Shaping a nanobody against a class IV aminotransferase

The most distinctive residue of this site is a phenylalanine in a loop, lying near a helix that carries a leucine, an alanine, a histidine and several arginines. The target is a class IV aminotransferase from Calidithermus, possibly just one domain of it, and the binder is a nanobody. None of these binders has been made or tested; structures and binding effects alike are computed.

Target: MTRINGEPVGTPLPESLWHGFFVFTTLRLEAGEPLWLPEHLERLRRHARALGIAFPGFGALEREVEHYRRSRAGLLLRLAVAPEGYASSAPKPG

Starting nanobody: QVQLVESGGGLVQAGGSLRLSCAASGSTFGIYYMGWYRQAPGKQRDFLAVINTGGGTNYADSVKGRFTISRDNAKNTAYLQMNSLKVEDTAVYYCAALRYGDDITDYWGQGTQVTVSS

The two are predicted to dock like this:
């Protein structure tokens, strides 16, 4: 499942949408709890700033994490930030 | 593990051009974003430009249209072409090799001085 700027999309996140330029983090959801979420988001903010990429704000990314929290098993969630916006994707549940 | 050496700095008149090079040694140059930054005395280091592994770029507004970042992965080298230089561009210029994700790795060069005279 993939979302771009808070909206679902029908395809995986292609690198061409970002002109191949983005930062990302991968976090684990266990029983609906995002592990080390504040640390992941702060690192993503620092990386975005270092590369001159506008950061969408903690609230926007926290809403993406909330969207995926309904998993009953462990889930790896990728959050990405690029000059064109932000994205979230989860690979097939394990 | 990655060493970076900047070159091409020097004295140039306002309105002139200069090309900086950043030669990398060590393995795996092609997996790093390459970036250029500068620091004037008494100021924080400013972001200028960055290029990813596939050639995508991002620029600070203050240099957009005047500066162009590029890379040659076969030569393990990144470049910064600086045109229409201004006295305000005077600084030490640094290159960086950056990898972001779950693991953070960054390497920095020693810097090269660029001085723009009026």
């Amino acid at each position: 499942m993939t979302r771009i700027n808070g909206e679902p999309v029908g395809t995986p996140l292609p690198e061409s949408l970002w002109h191949g330029f983005f930062v990302f983090t991968t976090l684990r959801l266990e029983a609906g709890e995002p592990l080390w979420l504040p640390e992941h988001l702060e690192r993503l903010r620092r990386h975005a700033r270092a590369l001159g990429i506008a950061f969408p704000g903690f609230g926007a990314l926290e809403r993406e994490v909330e969207h995926y929290r309904r998993s009953r098993a462990g889930l790896l969630l990728r959050l990405a930030v690029a000059p064109e916006g932000y994205a979230s994707s989860a690979p097939k549940p394990g | 593990q990655v060493q970076l050496v900047e070159s091409g700095g020097g004295l140039v008149q306002a309105g002139g051009s200069l090309r900086l090079s950043c030669a990398a040694s060590g393995s795996t140059f092609g997996i790093y974003y390459m970036g250029w930054y500068r620091q004037a005395p008494g100021k924080q280091r400013d972001f200028l430009a960055v290029i990813n592994t596939g050639g995508g770029t991002n620029y600070a507004d203050s240099v957009k249209g005047r500066f162009t970042i590029s890379r040659d992965n076969a030569k393990n080298t990144a470049y910064l072409q600086m045109n229409s230089l201004k006295v305000e561009d005077t600084a030490v210029y640094y290159c960086a090799a950056l990898r972001y994700g779950d693991d953070i790795t960054d390497y920095w060069g020693q810097g090269t001085q660029v001085t723009v005279s009026s």

Numbering is sequential along each chain and follows no antibody scheme. In the starting model, binder Y33, V50, N52 and N58 gather around that phenylalanine, target F21. Framework Y37 hydrogen-bonds to the backbone of target A50, and framework F47 lies against target L51 and G52. CDR3 reaches target V23, T26, R43 and H47. Every replacement is in the binder, and each mutant is built on the current lead, initially this design.

The first mutant is Y33→N + N52→S + N58→F. All three original residues touch target F21; Y33 also meets target L51, and N58 hydrogen-bonds to the backbone of target L51 and G52. Introduced into this binder, the set is a large predicted setback. No reliable pose emerges, so we can only suspect that so much change around F21 disrupts its seat.

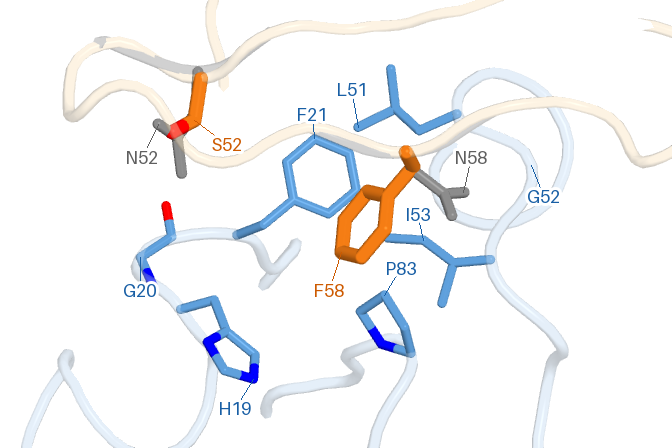
N58→F and N52→S laid onto the earlier pose near target F21, L51 and G52, with old side chains gray, new ones orange and target residues blue. Throughout, dashed lines are the polar contacts of just the one model drawn; the text goes by what most predictions agree on, which may be fewer bonds.

In N52→V + G101→P, the CDR2 asparagine rests on target F21 and the CDR3 glycine grazes target F24, R43 and H47. The predicted consequence is weakened binding. The model cannot place this mutant with confidence. Proline may restrict CDR3, but its effect is inseparable from valine's.

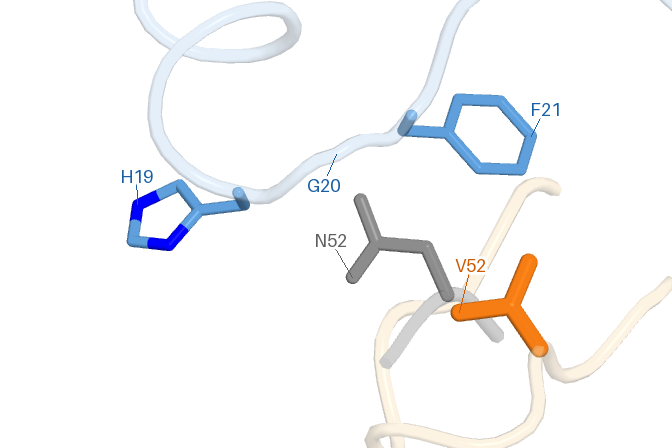
N52→V beside target H19, G20 and F21.

V50→F + D102→S changes a valine lying against target F21 and L51, and an aspartate hydrogen-bonded to the backbone of target T26. If these go in, the computed verdict is severe impairment. The pose is unresolved, though a phenyl ring could plausibly crowd the space that valine fills.

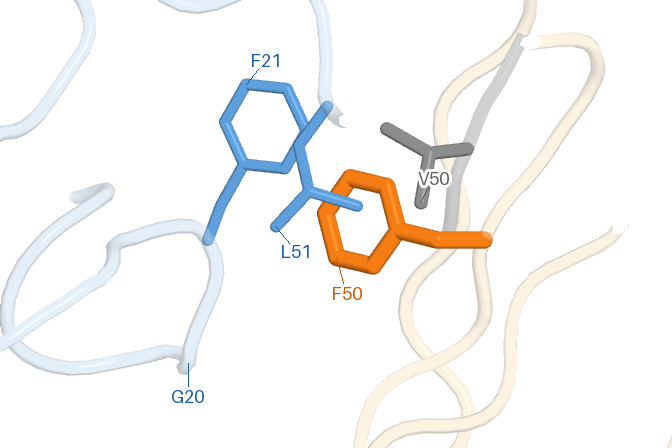
V50→F with target G20, F21 and L51.

Next is Y33→P + G101→D + I104→D. Y33 covers target F21 and L51, G101 skims the site, and I104 leans on target H47. Relative to the current lead, this is predicted to be a poorer binder. With no dependable pose, the loss of hydrophobic surface at 33 and 104 is only a candidate explanation.

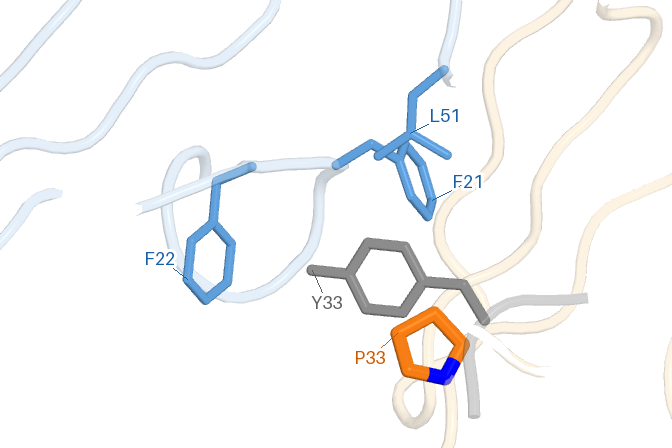
Y33→P near target F21, F22 and L51.

V50→T + N52→D + L98→V alters two neighbors of target F21 and a CDR3 leucine that just reaches target L51. Modelled engagement with the target fades sharply, and no settled pose remains. Threonine may bring an unwelcome hydroxyl to a greasy contact, but no single replacement can be blamed.

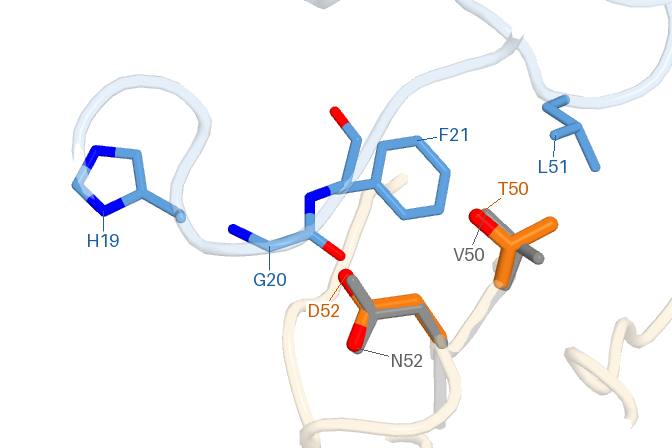
V50→T and N52→D laid onto the earlier pose, with target F21 and L51.

In N52→I + Y100→S + I104→E, the old residues touch target F21 (N52), V23 and L51 (Y100), and H47 (Y100 and I104). The combination is a predicted setback for binding. Its placement is uncertain; perhaps CDR3 gives up too much nonpolar surface.

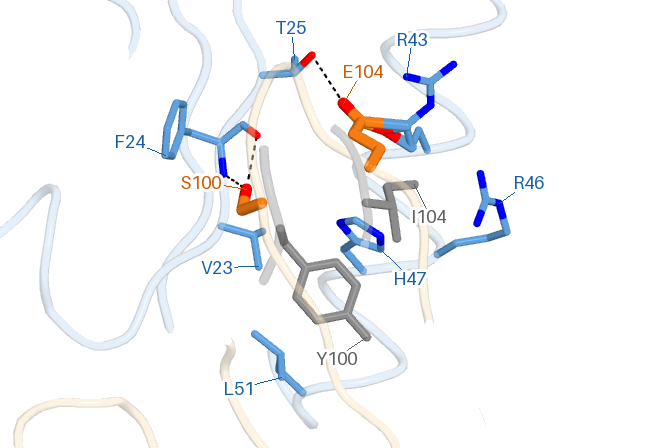
Y100→S and I104→E among target V23, F24, H47 and L51.

N58→H + L98→F + Y100→G replaces the asparagine bonded to the backbone of target L51 and G52, along with two CDR3 residues that reach L51. The computed consequence is weaker binding. No trustworthy pose shows why, although removing the entire tyrosine side chain is an obvious suspect.

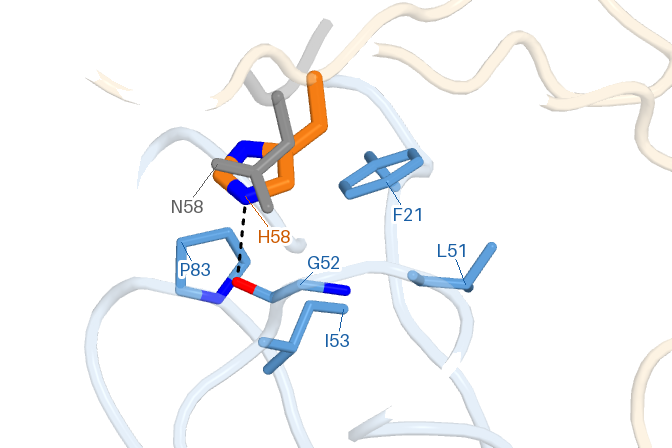
N58→H near target F21, L51 and G52.

Y32→K + Y33→I + N58→S involves a tyrosine with no steady target contact, another on target F21 and L51, and the same backbone-bonded asparagine. With these introduced, the predicted verdict is improvement, and this becomes the current lead. I33 keeps both hydrophobic partners, S58 touches F21 without the hydrogen bonds, and K32 stays clear of the target.

The pose also shifts. Binder Y37 settles against target A50 and binder L98 against target L51, while binder Y100 leaves target V23 and H47 and hydrogen-bonds to the backbone of target F22. Binder D102 loses a backbone bond to target R43. The smaller isoleucine may allow this reseating, though the credit belongs to the whole set.

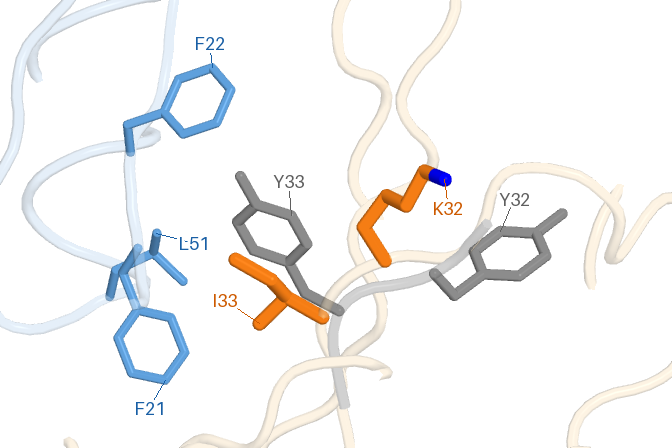
Y33→I and Y32→K with target F21, F22 and L51.

In G56→T + S58→R + D103→T, G56 brushes target F21, S58 rests on it, and D103 forms a salt bridge with target R43. Against the current lead, the mutant is a better predicted binder and takes its place. T56 now lies against F21. R58 touches target F21 and P83 and restores the hydrogen bonds to the backbone of target L51 and G52. T103 only grazes R43, so the gains in CDR2 apparently outweigh the lost salt bridge.

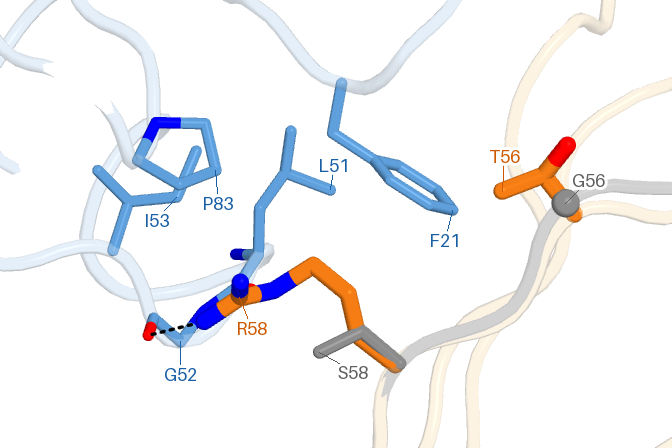
S58→R and G56→T around target F21, L51, G52 and P83.

N52→D + L98→F changes residues resting on target F21 and L51, respectively. Predicted engagement intensifies, and both are carried forward in the new lead. D52 stays on F21, F98 spans target A50 and L51, and the backbone of binder I104 gains a hydrogen bond to target R43. The ring probably covers the helix more fully. Both replacements appeared earlier in losing mutants, so their companions or the earlier pose evidently mattered.

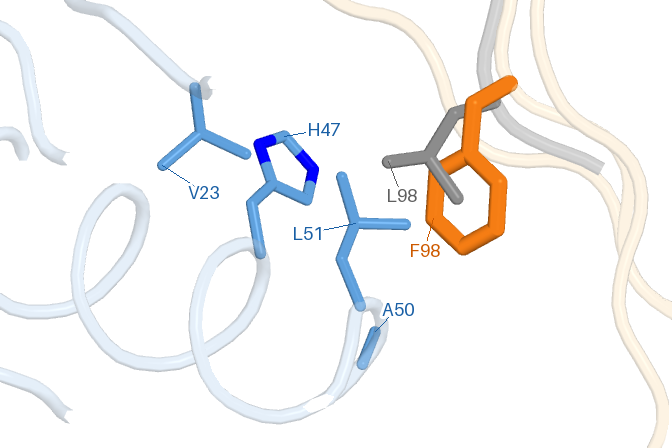
L98→F beside target H47, A50 and L51.

I51→M + T56→I + F98→W takes an isoleucine at the fringe of target F21, a threonine against it, and the ring on target A50 and L51. Together they are a modelled setback. The new side chains keep the same partners, but binder V50 loses target L51, and hydrogen bonds disappear from binder R58 to that leucine and from binder D106 to target H47. The bulkier tryptophan may push the helix away.

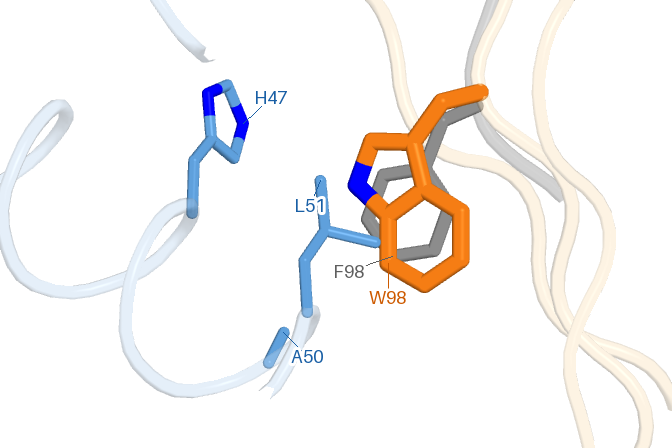
F98→W with target H47, A50 and L51.

In T56→V + Y100→N, the threonine touches target F21, while the tyrosine lies against target F22 and F24 and bonds to the F22 backbone. The predicted consequence is much weaker binding. V56 keeps its contact, but N100 retains only F24, and binder I104 loses its bond to target R43. Asparagine is probably too short to do the tyrosine's job.

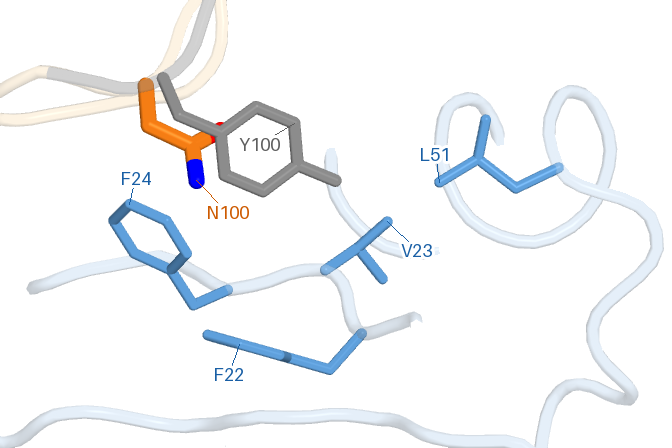
Y100→N near target F22, V23 and F24.

G101→M + I104→R replaces a glycine grazing target F24 and an isoleucine nestled among target V23, F24 and H47. If both are introduced, the computed verdict is heavy impairment. M101 reaches target F21 and F22, and binder T103 bonds to H47, but R104 scarcely meets H47 and binder Y100 loses F22. CDR3 seems to rearrange, plausibly because arginine suits this nonpolar patch poorly.

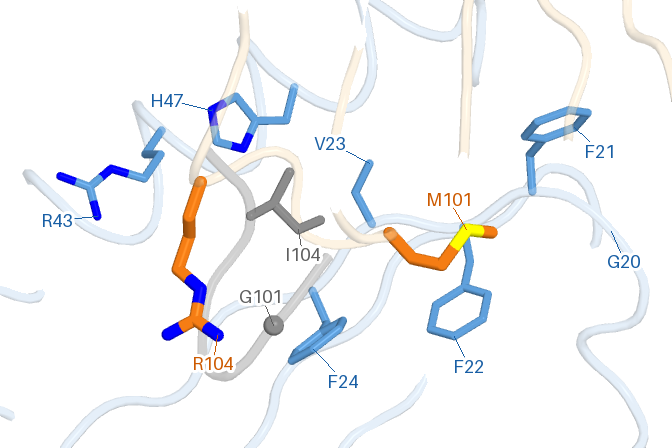
I104→R and G101→M with target F21, F22, F24 and H47.

F98→M + D102→W + I104→V changes the ring on target A50 and L51, an aspartate barely reaching target F24, and that same isoleucine. This is predicted to bind far more poorly than the current lead. M98 trades A50 for target H47, W102 remains peripheral, and V104 loses target V23 and the backbone bond to target R43. Hydrophobicity alone seems insufficient; shape probably matters too.

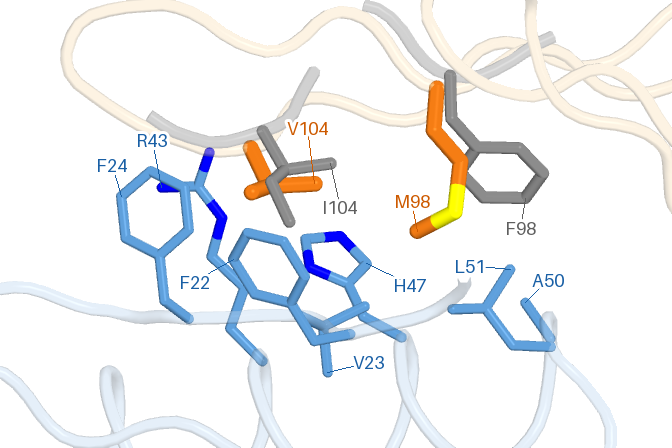
I104→V and F98→M among target V23, F24, H47, A50 and L51.

In T56→R + R58→N + D106→E, T56 and R58 flank target F21, R58 bonds to the backbone of target L51 and G52, and D106 pairs with target R46 and H47. Modelled engagement remains about steady, and the lead is unchanged. N58 keeps the backbone bonds, E106 keeps the salt bridge to R46 and the hydrogen bond to H47, and R56 adds a bond to the backbone of target H19. The same polar jobs appear to be done by different side chains.

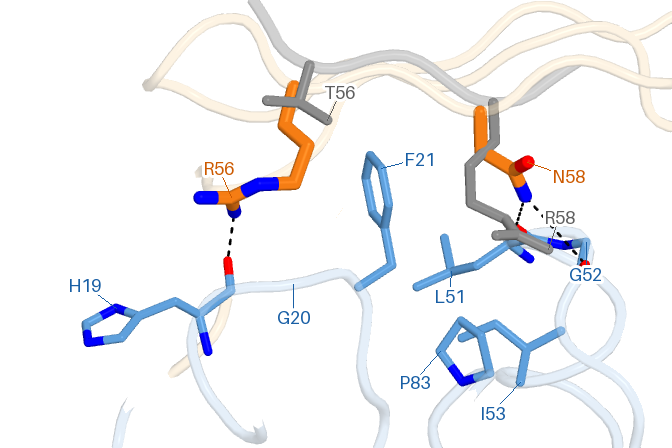
R58→N and T56→R around target H19, F21, L51 and G52.

Y100→N + T103→P alters the tyrosine on target F22 and F24 and a threonine skimming target F24 and R43. The pair is a major predicted setback. P103 meets R43 and binder D102 bonds to target T26, but N100 has no stable contact, and binder I104 loses F24 and its bond to R43. This second loss with asparagine strengthens the case for tyrosine.

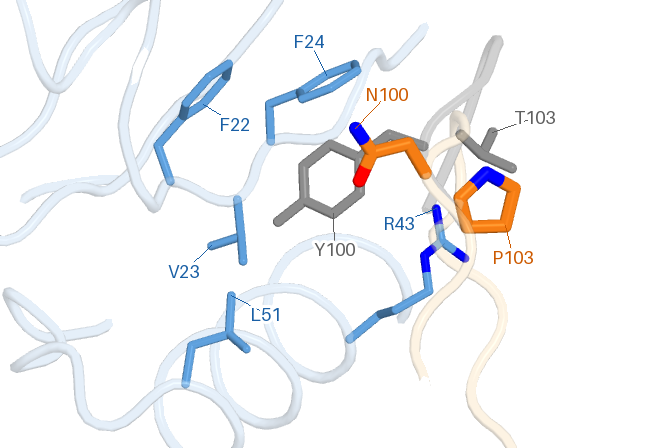
Y100→N and T103→P near target F22, F24 and R43.

T57→L + R58→M + F98→L involves a threonine at the edge of target F21, the backbone-bonded arginine, and the ring on target A50 and L51. The expected consequence is greatly weakened binding, with no credible pose to inspect. Methionine cannot make arginine's hydrogen bonds and leucine offers less surface, so either may contribute.

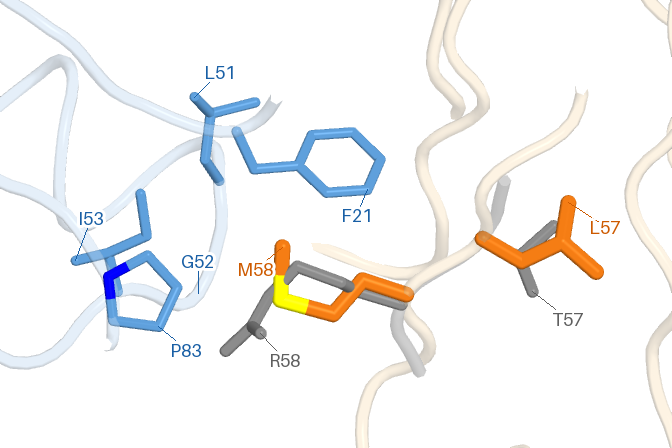
R58→M and T57→L with target F21, L51 and G52.

I51→L + D52→V changes one residue grazing target F21 and another resting on it. With these in place, the predicted verdict is impairment. V52 keeps F21, but the binder's new L51 makes no steady contact. Binder T56 loses F21, V50 loses target L51, and R58 loses its bond to that leucine, suggesting a subtle distortion of CDR2.

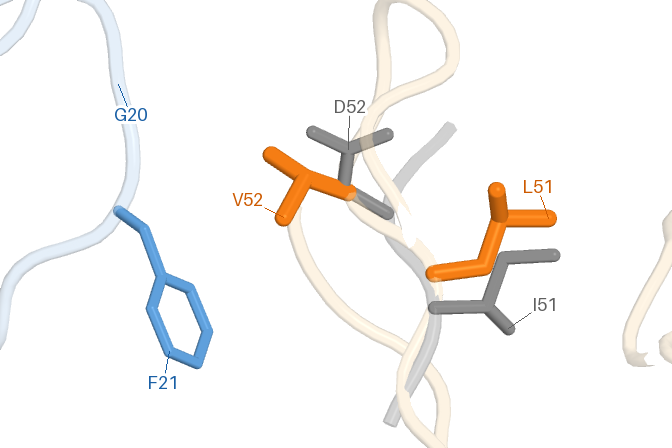
D52→V and I51→L beside target G20 and F21.

The best design overall therefore carries Y32→K + Y33→I + N52→D + G56→T + N58→R + L98→F + D103→T. It is predicted to bind far better than the start, although confidence in its interface is only moderate.

Final nanobody: QVQLVESGGGLVQAGGSLRLSCAASGSTFGIKIMGWYRQAPGKQRDFLAVIDTGGTTRYADSVKGRFTISRDNAKNTAYLQMNSLKVEDTAVYYCAAFRYGDTITDYWGQGTQVTVSS

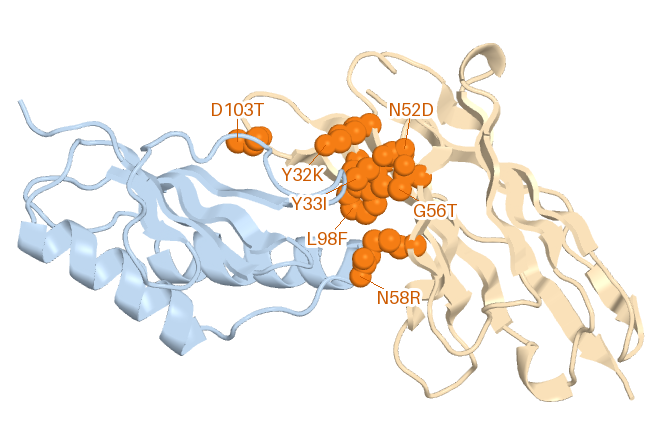
The final complex, with the target pale blue, the binder pale orange and side chains that differ from the start as orange spheres.

The predictions favor a binder that surrounds target F21 and L51, using compact hydrophobic residues at 33 and 50, aspartate at 52 and threonine at 56. At 58 they favor arginine or asparagine, which can bond to the backbone of target L51 and G52. Framework Y37 and F47 and a phenylalanine at 98 cover the end of the helix. CDR3 does best with tyrosine at 100 for target F22 and F24, isoleucine at 104 for target V23, F24 and H47, and an acid at 106 for target R46 and H47.

The predictions disfavor shrinking binder Y100, charging or shortening I104, swapping F98 for tryptophan or an aliphatic residue, and disturbing V50 or I51. Since every mutant combines replacements, these preferences are inferences, best supported where they recur, as at 100 and 104.